Design review of an antibody Fv against a Clostridiales ATPase domain protein

The target is a histidine kinase/HSP90-like ATPase domain-containing protein from a Clostridiales bacterium.

Target sequence: MKNRSEIRMPAGAGNILPLRLFFSGMATRAGLDVDDIEDVKAAVSEACVLLMAGAGGGELRITVESGDGLWAECAVEGYEEETFDADAAGMSRIILEALADEADFFDRDGKTERLSFKFRTRV

Starting Fv: VH: QVQLQESGPGLVQPSQSLSITCTVSGFSLTNYSVHWVRQSPGKGLEWLGVIYFKPFAFYNAAFISRLSISKDNSKSQVFFKMNSLQTNDTAIYFCVRMDFDETYTTYWGQGTLVTVSA VL: DVLMTQTPLSLPVSLGDQASISCRSSQTRRPRYLILLLEWYLQKPGQSPKLLIYKASNRASGVPDRFSGSGSGTDFTLKISRVEAADLGVYYCFQRSPWNYTFGGGTKLEIK

In silico complex, binder last:
């Protein structure tokens, strides 16, 4: 049976560390090894950076499933739009695509509002 | 035109703190991250940390206990502070903007030499 | 931590020679993504480093075609087919490890 958890918290830099710790625990439960756990922690950090780009205030909604690897969906909601250069966020997207086995991004008006990523267990 | 310029103290005594200001022009710190890199004769280039366009920072693990990066977007300034300097911290310190989209353009400051000597 | 090991540390050449510089990452998993994150820089005396190669093999704007990058897995190579005086300096590989970006130790290209 899949372990599914949801977290909601203010969209702010101070919440990145708690999220990294939570994902470390979920990745351990999913059977990922130490190196993959470090990659999951990095992925969640880059996801937060990407979602908060152009978003003033608001709330992060994070869904994590662990059971056959780790899958996560991350979204920012209820924010005020801020100006940002989409190219400035491009590094976080590139890193996520390089780290995760799968990554999908859902943009509205040039801003990523939601993304998902997946880490498979090694065979 | 994109420019970054470091301003630092030049000479620091061992165990003291280092403060460097990076002043940027031609772009907004609300839109771009700024990296810090140093160069020493013994170790070459070392990446030290980054401050993202949202004002939070991430550090090289070897420096995290003594390094703090902050910024003031309205002044176009990034602040680098490193505590507990020793002689092997003698280096040229750079602030750097790295674009990783289709352009892959990098912009380096001229660097500022910091000498740690009793 | 991810380590980037460059060899050689010093590479004396004659003008017109071929030069080859190696870089190895200690990161052994997800090697196809490492190719996306591997860069080479040249720092000439008295200058800031300049990007030569990105994504392991793509030349940056304005870089001559005598520079070529290659590699797979964790092993990467920069080649210069005919060294010119303008190519002298220190070459660094750079790997984007998430939240722990890492330079190699450098290779000084110098005239015999």

All structures and outcomes here are computed predictions, and none has been tested experimentally.

The first mutant is H:N31D/L:R29N (H: and L: mark the heavy and light chains, each numbered sequentially, and unprefixed residues are the target's). H:N31 in CDR-H1 only grazes T83 to D85 and A88, while L:R29 in CDR-L1 forms salt bridges with D35 and D39. The mutant ranks lower than the starting design and has no reliable pose. Removing a cation from one acidic patch and adding an anion near another could both hurt.

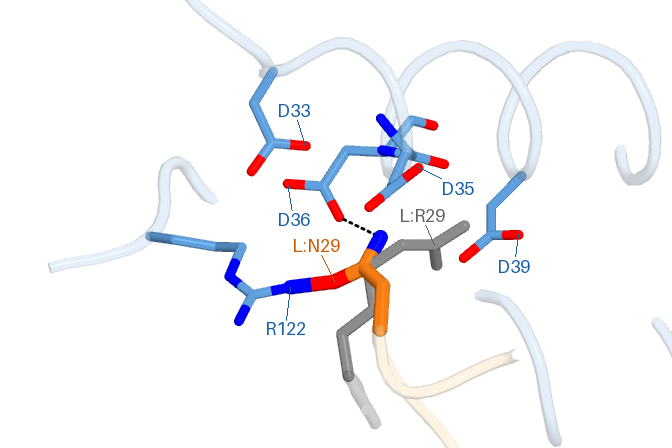
L:R29N beside target D35, D36, D39 and R122, with the old side chain gray, the new one orange and target residues blue. Dashes in these pictures mark polar contacts in a single prediction; the description keeps to bonds found in a majority of the models.

H:F56Y/L:R30L changes a CDR-H2 phenylalanine lying against A13, I16, V49 and M52, and an arginine paired with D36, D39 and D101. It underperforms in silico, and its placement is uncertain. Leucine cannot replace those salt bridges, and the added hydroxyl may not suit a nonpolar patch.

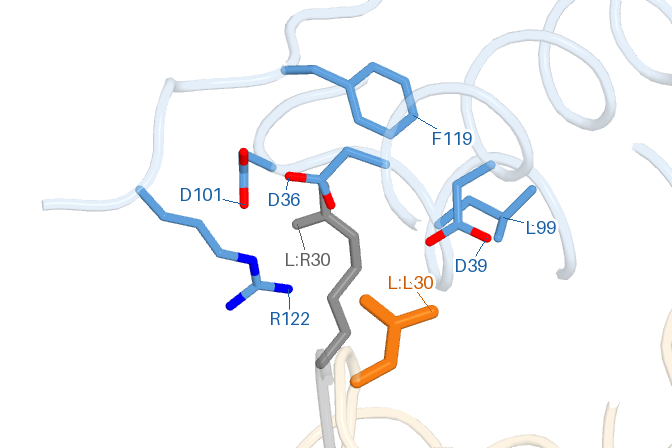
L:R30L, overlaid on the earlier pose, near target D36, D39 and D101.

In H:N31R/L:P98S, the lightly engaged asparagine changes along with a CDR-L3 proline that rests on A42 and I95. Predicted affinity falls, again without a dependable pose. Serine may give up both nonpolar contact and loop rigidity, though its effect is not isolated.

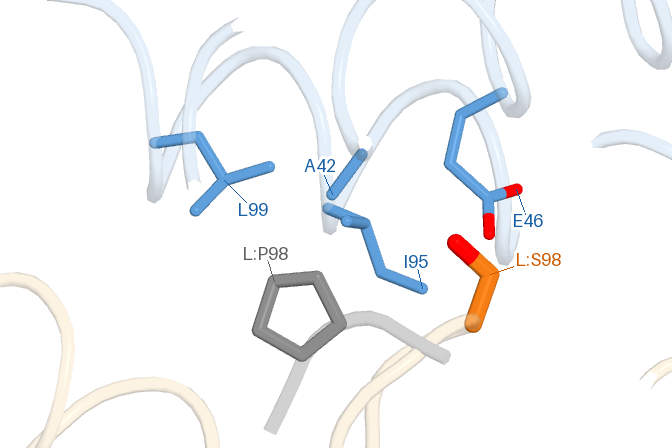
L:P98S, overlaid on the earlier pose, near target A42 and I95.

H:Y32H/L:Y33K replaces two tyrosines. H:Y32 hydrogen-bonds to D85 and touches A88, and L:Y33 leans on A98. This mutant scores far above the starting design and becomes the parent sequence. L:K33 still touches A98 and adds hydrogen bonds to the backbone of E97, A100 and D101, where a helix ends and carbonyls are likely to welcome a positive charge. H:H32 bonds to D87, and H:S33 takes over D85. Either mutation, or both, could drive the gain.

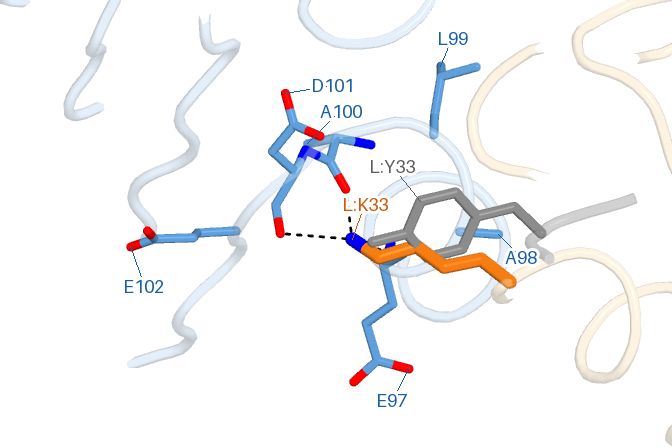
L:Y33K beside target E97, A98, A100 and D101.

L:R29L alone alters the arginine that pairs with D35 and D39 and lies against R122. Predicted binding is much weaker, and no convincing pose emerges. The salt bridges apparently outweigh any repulsion from R122, which also fits the earlier asparagine mutant.

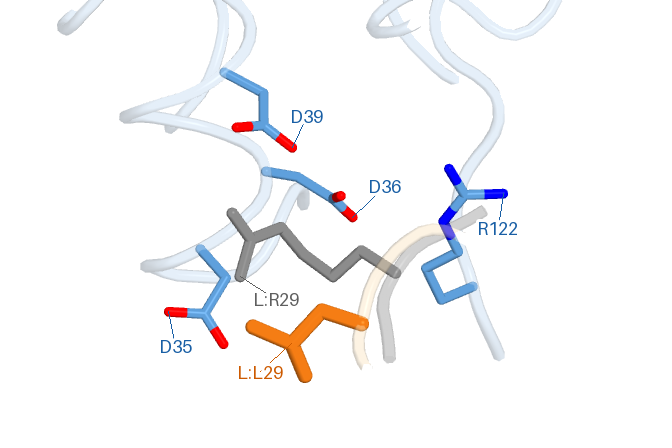
L:R29L near target D35, D39 and R122.

H:T30E/H:N31D/H:Y52T changes two residues touching T83 and a CDR-H2 tyrosine that spans V49, A88 and M91. It ranks below the parent sequence. The new acids barely reach the target, and H:T52 keeps only A88. Lost packing and negative charge near D85 are both plausible costs.

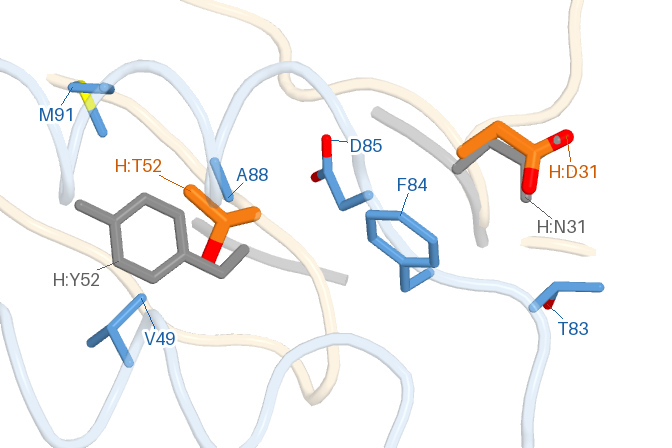
H:N31D and H:Y52T with target V49, T83, D85, A88 and M91.

H:S33Y puts a large ring in place of the serine that hydrogen-bonds to D85. Predicted affinity falls sharply. The tyrosine bonds to the A88 backbone and contacts A88 and M91, but its own bond to D85 is gone, as are those from H:H32 to D87 and H:F53 to D85. The bulk probably disrupts a close polar fit against this target loop.

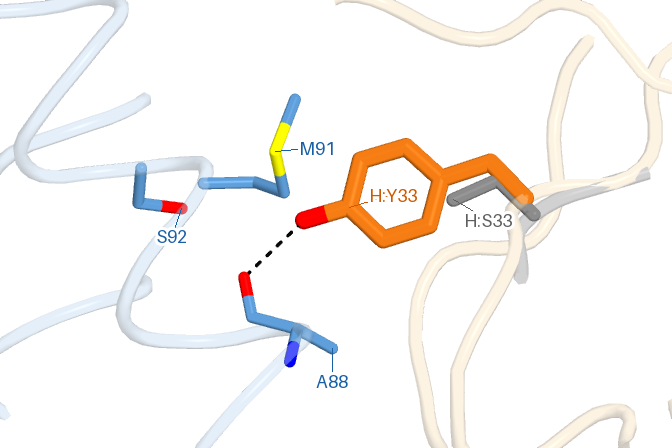
H:S33Y near target A88 and M91, with the old binder overlaid on the new pose.

H:M98R/L:K33Y alters a CDR-H3 methionine that just brushes D87 and reverts the lysine bonded to the backbone of E97, A100 and D101. The pair scores far below the parent sequence. L:Y33 rests on A98 and L99 without those bonds, H:R98 makes only faint contact, and H:S33 loses D85. This suggests the lysine matters, although H:M98R may share the blame.

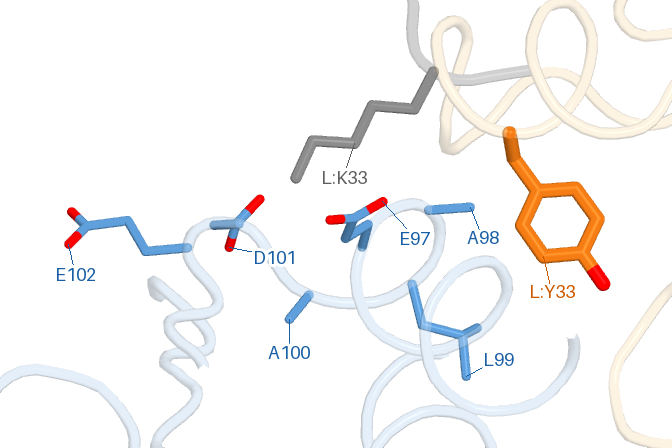
L:K33Y beside target E97, A98, L99, A100 and D101.

H:N31D/H:Y52F/H:F56Y changes the asparagine on T83 and the two rings flanking V49. The mutant underperforms in silico. Neither new ring holds V49, and neighboring H:F53 comes away from M52, A53 and A88. Even these conservative swaps may loosen CDR-H2, but the aspartate confounds that reading.

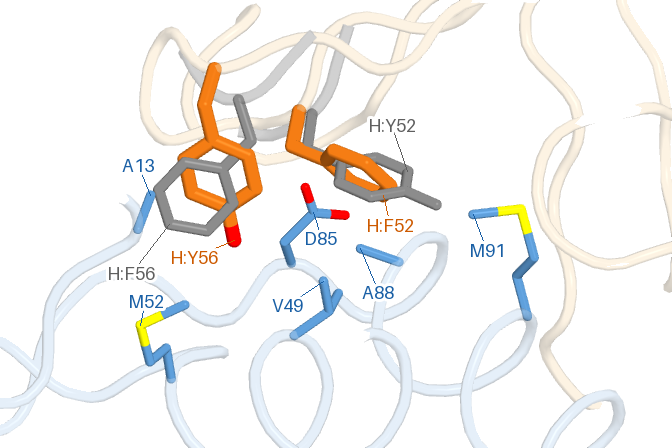
H:Y52F and H:F56Y with target A13, V49, M52, A88 and M91.

H:F58Y adds a hydroxyl to another ring touching V49. Predicted affinity is essentially unchanged, and the parent sequence stays. The tyrosine makes no lasting contact, while H:F56 picks up I16, so this position seems to contribute little here.

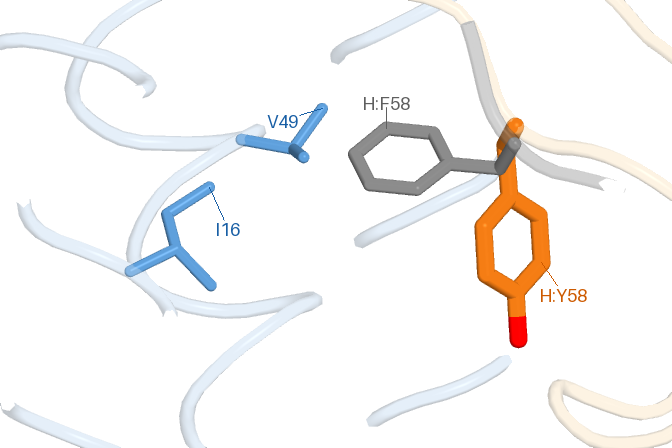
H:F58Y near target I16 and V49.

H:Y52S/H:F56W/H:F100R changes three aromatics, which contact V49, A88 and M91; A13, V49 and M52; and D87, G90 and M91, respectively. It ranks much lower and cannot be placed with confidence. Swapping two rings for polar side chains probably strips the cover from M91, and tryptophan may crowd its site.

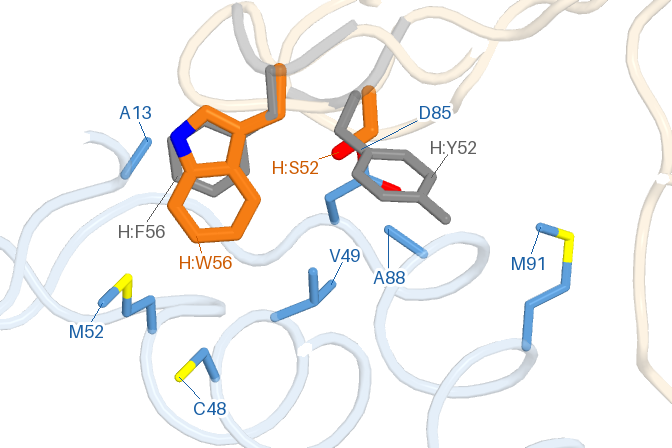
H:F56W and H:Y52S with target A13, V49, M52, A88 and M91.

H:Y104R replaces a CDR-H3 tyrosine that only skims I94. It outperforms the parent sequence in silico and is carried forward. The arginine is just as distant, and although H:F56 gains I16, the contacts do not explain the result. Long-range attraction to the acidic target is one possibility.

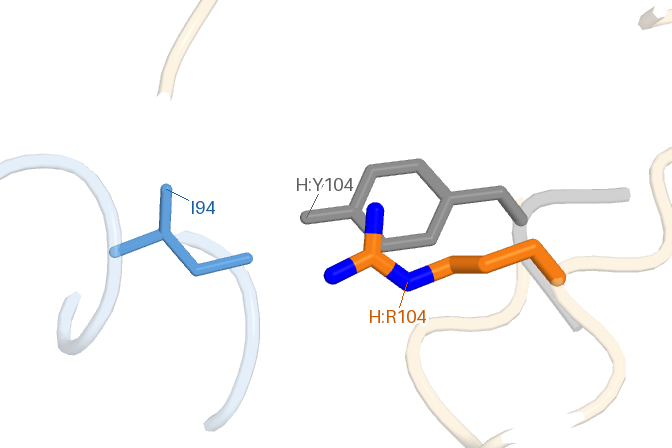
H:Y104R near target I94.

Next is H:D99T/H:F100Y/L:R96F. H:D99 sits close to the like-charged D87, H:F100 covers D87, G90, M91 and I94, and L:R96 hardly reaches M91. Predicted affinity rises, making this the new parent sequence. H:T99 lies against D87, H:Y100 keeps the ring contacts and bonds to D87 through its backbone, and L:F96 settles on M91 and I95. H:R97 gains a salt bridge to D87, while H:H32 loses its bond there. Relieved repulsion and added nonpolar packing both plausibly help, but their shares are unknown.

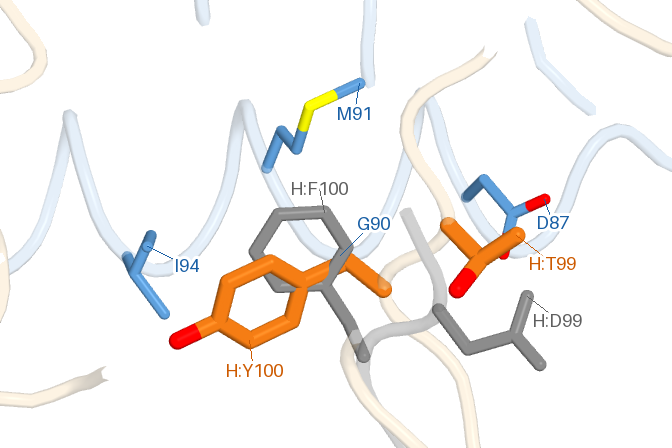
H:F100Y and H:D99T with target D87, G90, M91 and I94.

H:Y52I/L:N58T changes the tyrosine on V49 and A88, plus a CDR-L2 residue with no stable target contact. Predicted binding is weaker. H:I52 reaches only A88, L:T58 remains unengaged, and H:Y100 loses I94 and its backbone bond to D87. As with threonine, the shorter side chain at H:52 probably cannot bridge to V49.

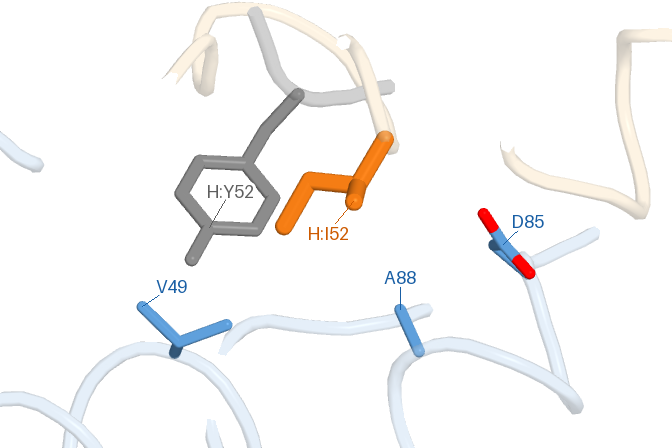
H:Y52I near target V49 and A88.

H:F56L alters the ring now resting on A13 and V49. It scores level with the parent sequence and is not kept. Leucine touches A13 and I16 instead, suggesting that this patch needs a nonpolar side chain but not necessarily an aromatic one.

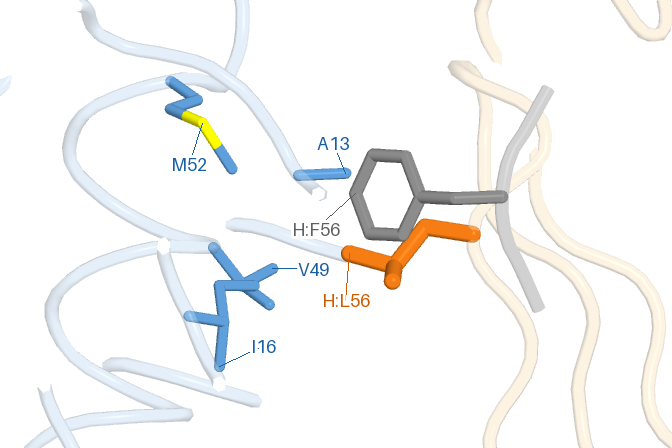
H:F56L with target A13, I16, V49 and M52.

H:N31Y/H:F58L/H:R97K changes residues that touch T83, touch I16 and pair with D87, respectively. This mutant underperforms by a wide margin in silico. H:Y31 keeps T83 and adds a backbone bond with A86, and H:K97 retains the salt bridge. However, H:L58 loses contact, H:F53 leaves M52 and A88, and H:K54 loses its bond to the A55 backbone. A displaced CDR-H2 may be the cost, with no single mutation clearly responsible.

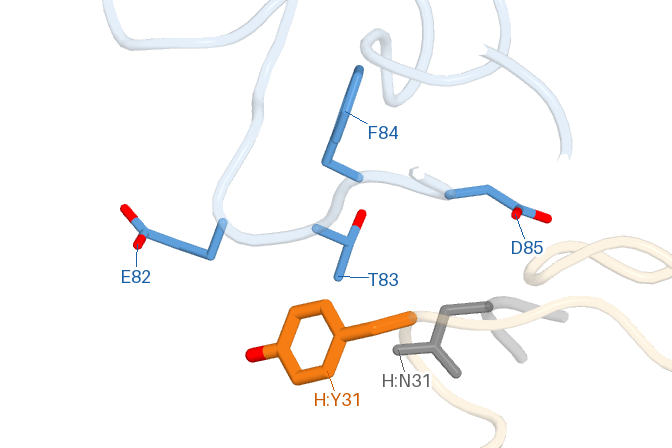
H:N31Y beside target E82, T83, F84 and D85.

H:T105K places a cation at a CDR-H3 position with no steady target contact. It ranks about the same as the parent sequence and is not adopted. The lysine also stays clear of the target, and contacts elsewhere are both gained and lost. Extra positive charge alone appears insufficient.

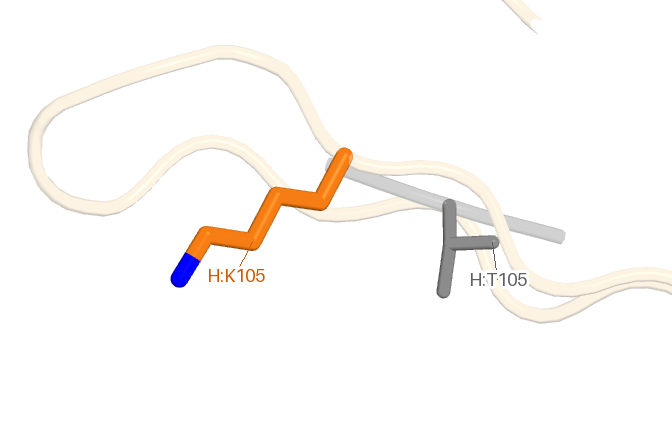
H:T105K, with no target residue close enough to be drawn.

The best design is H:Y32H/H:D99T/H:F100Y/H:Y104R/L:Y33K/L:R96F, which ranks far higher than the starting Fv and has a confidently predicted interface.

Final Fv: VH: QVQLQESGPGLVQPSQSLSITCTVSGFSLTNHSVHWVRQSPGKGLEWLGVIYFKPFAFYNAAFISRLSISKDNSKSQVFFKMNSLQTNDTAIYFCVRMTYDETRTTYWGQGTLVTVSA VL: DVLMTQTPLSLPVSLGDQASISCRSSQTRRPRKLILLLEWYLQKPGQSPKLLIYKASNRASGVPDRFSGSGSGTDFTLKISRVEAADLGVYYCFQFSPWNYTFGGGTKLEIK

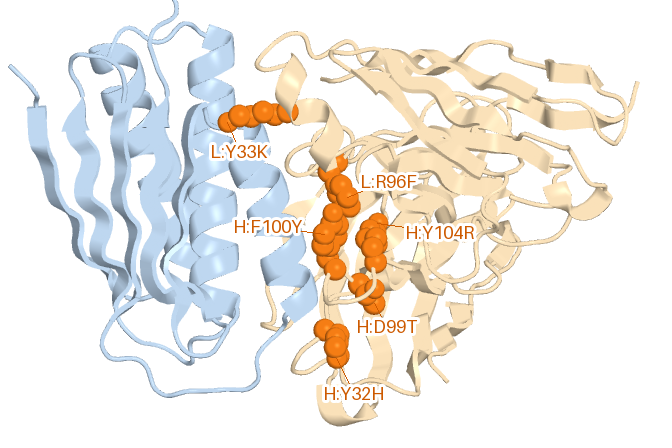
The whole final complex, with the target pale blue, the binder pale orange and side chains that differ from the start as orange spheres.

The predictions favor well-placed cations on CDR-L1: arginines at L:29 and L:30 for target D35, D36, D39 and D101, and lysine at L:33 for the backbone from E97 to D101. Around target D85 and D87, they favor a small hydrogen-bonding residue at H:33, arginine at H:97 and a neutral residue at H:99. Arginine at H:104 also helps, for unclear reasons.

Between these polar sites, the modelled interface is largely nonpolar. Aromatics at H:100 and L:96 cover the helix bearing M91, I94 and I95, tyrosine at H:52 spans V49 and A88, and proline at L:98 rests on A42. Phenylalanine or leucine suits H:56 beside A13. The predictions argue most directly against removing the charge at L:29 or adding bulk at H:33. On evidence from combined mutations only, they also disfavor shrinking H:52, removing the cations at L:30 or L:33, and placing acids at H:30 or H:31 near the target's already acidic loop.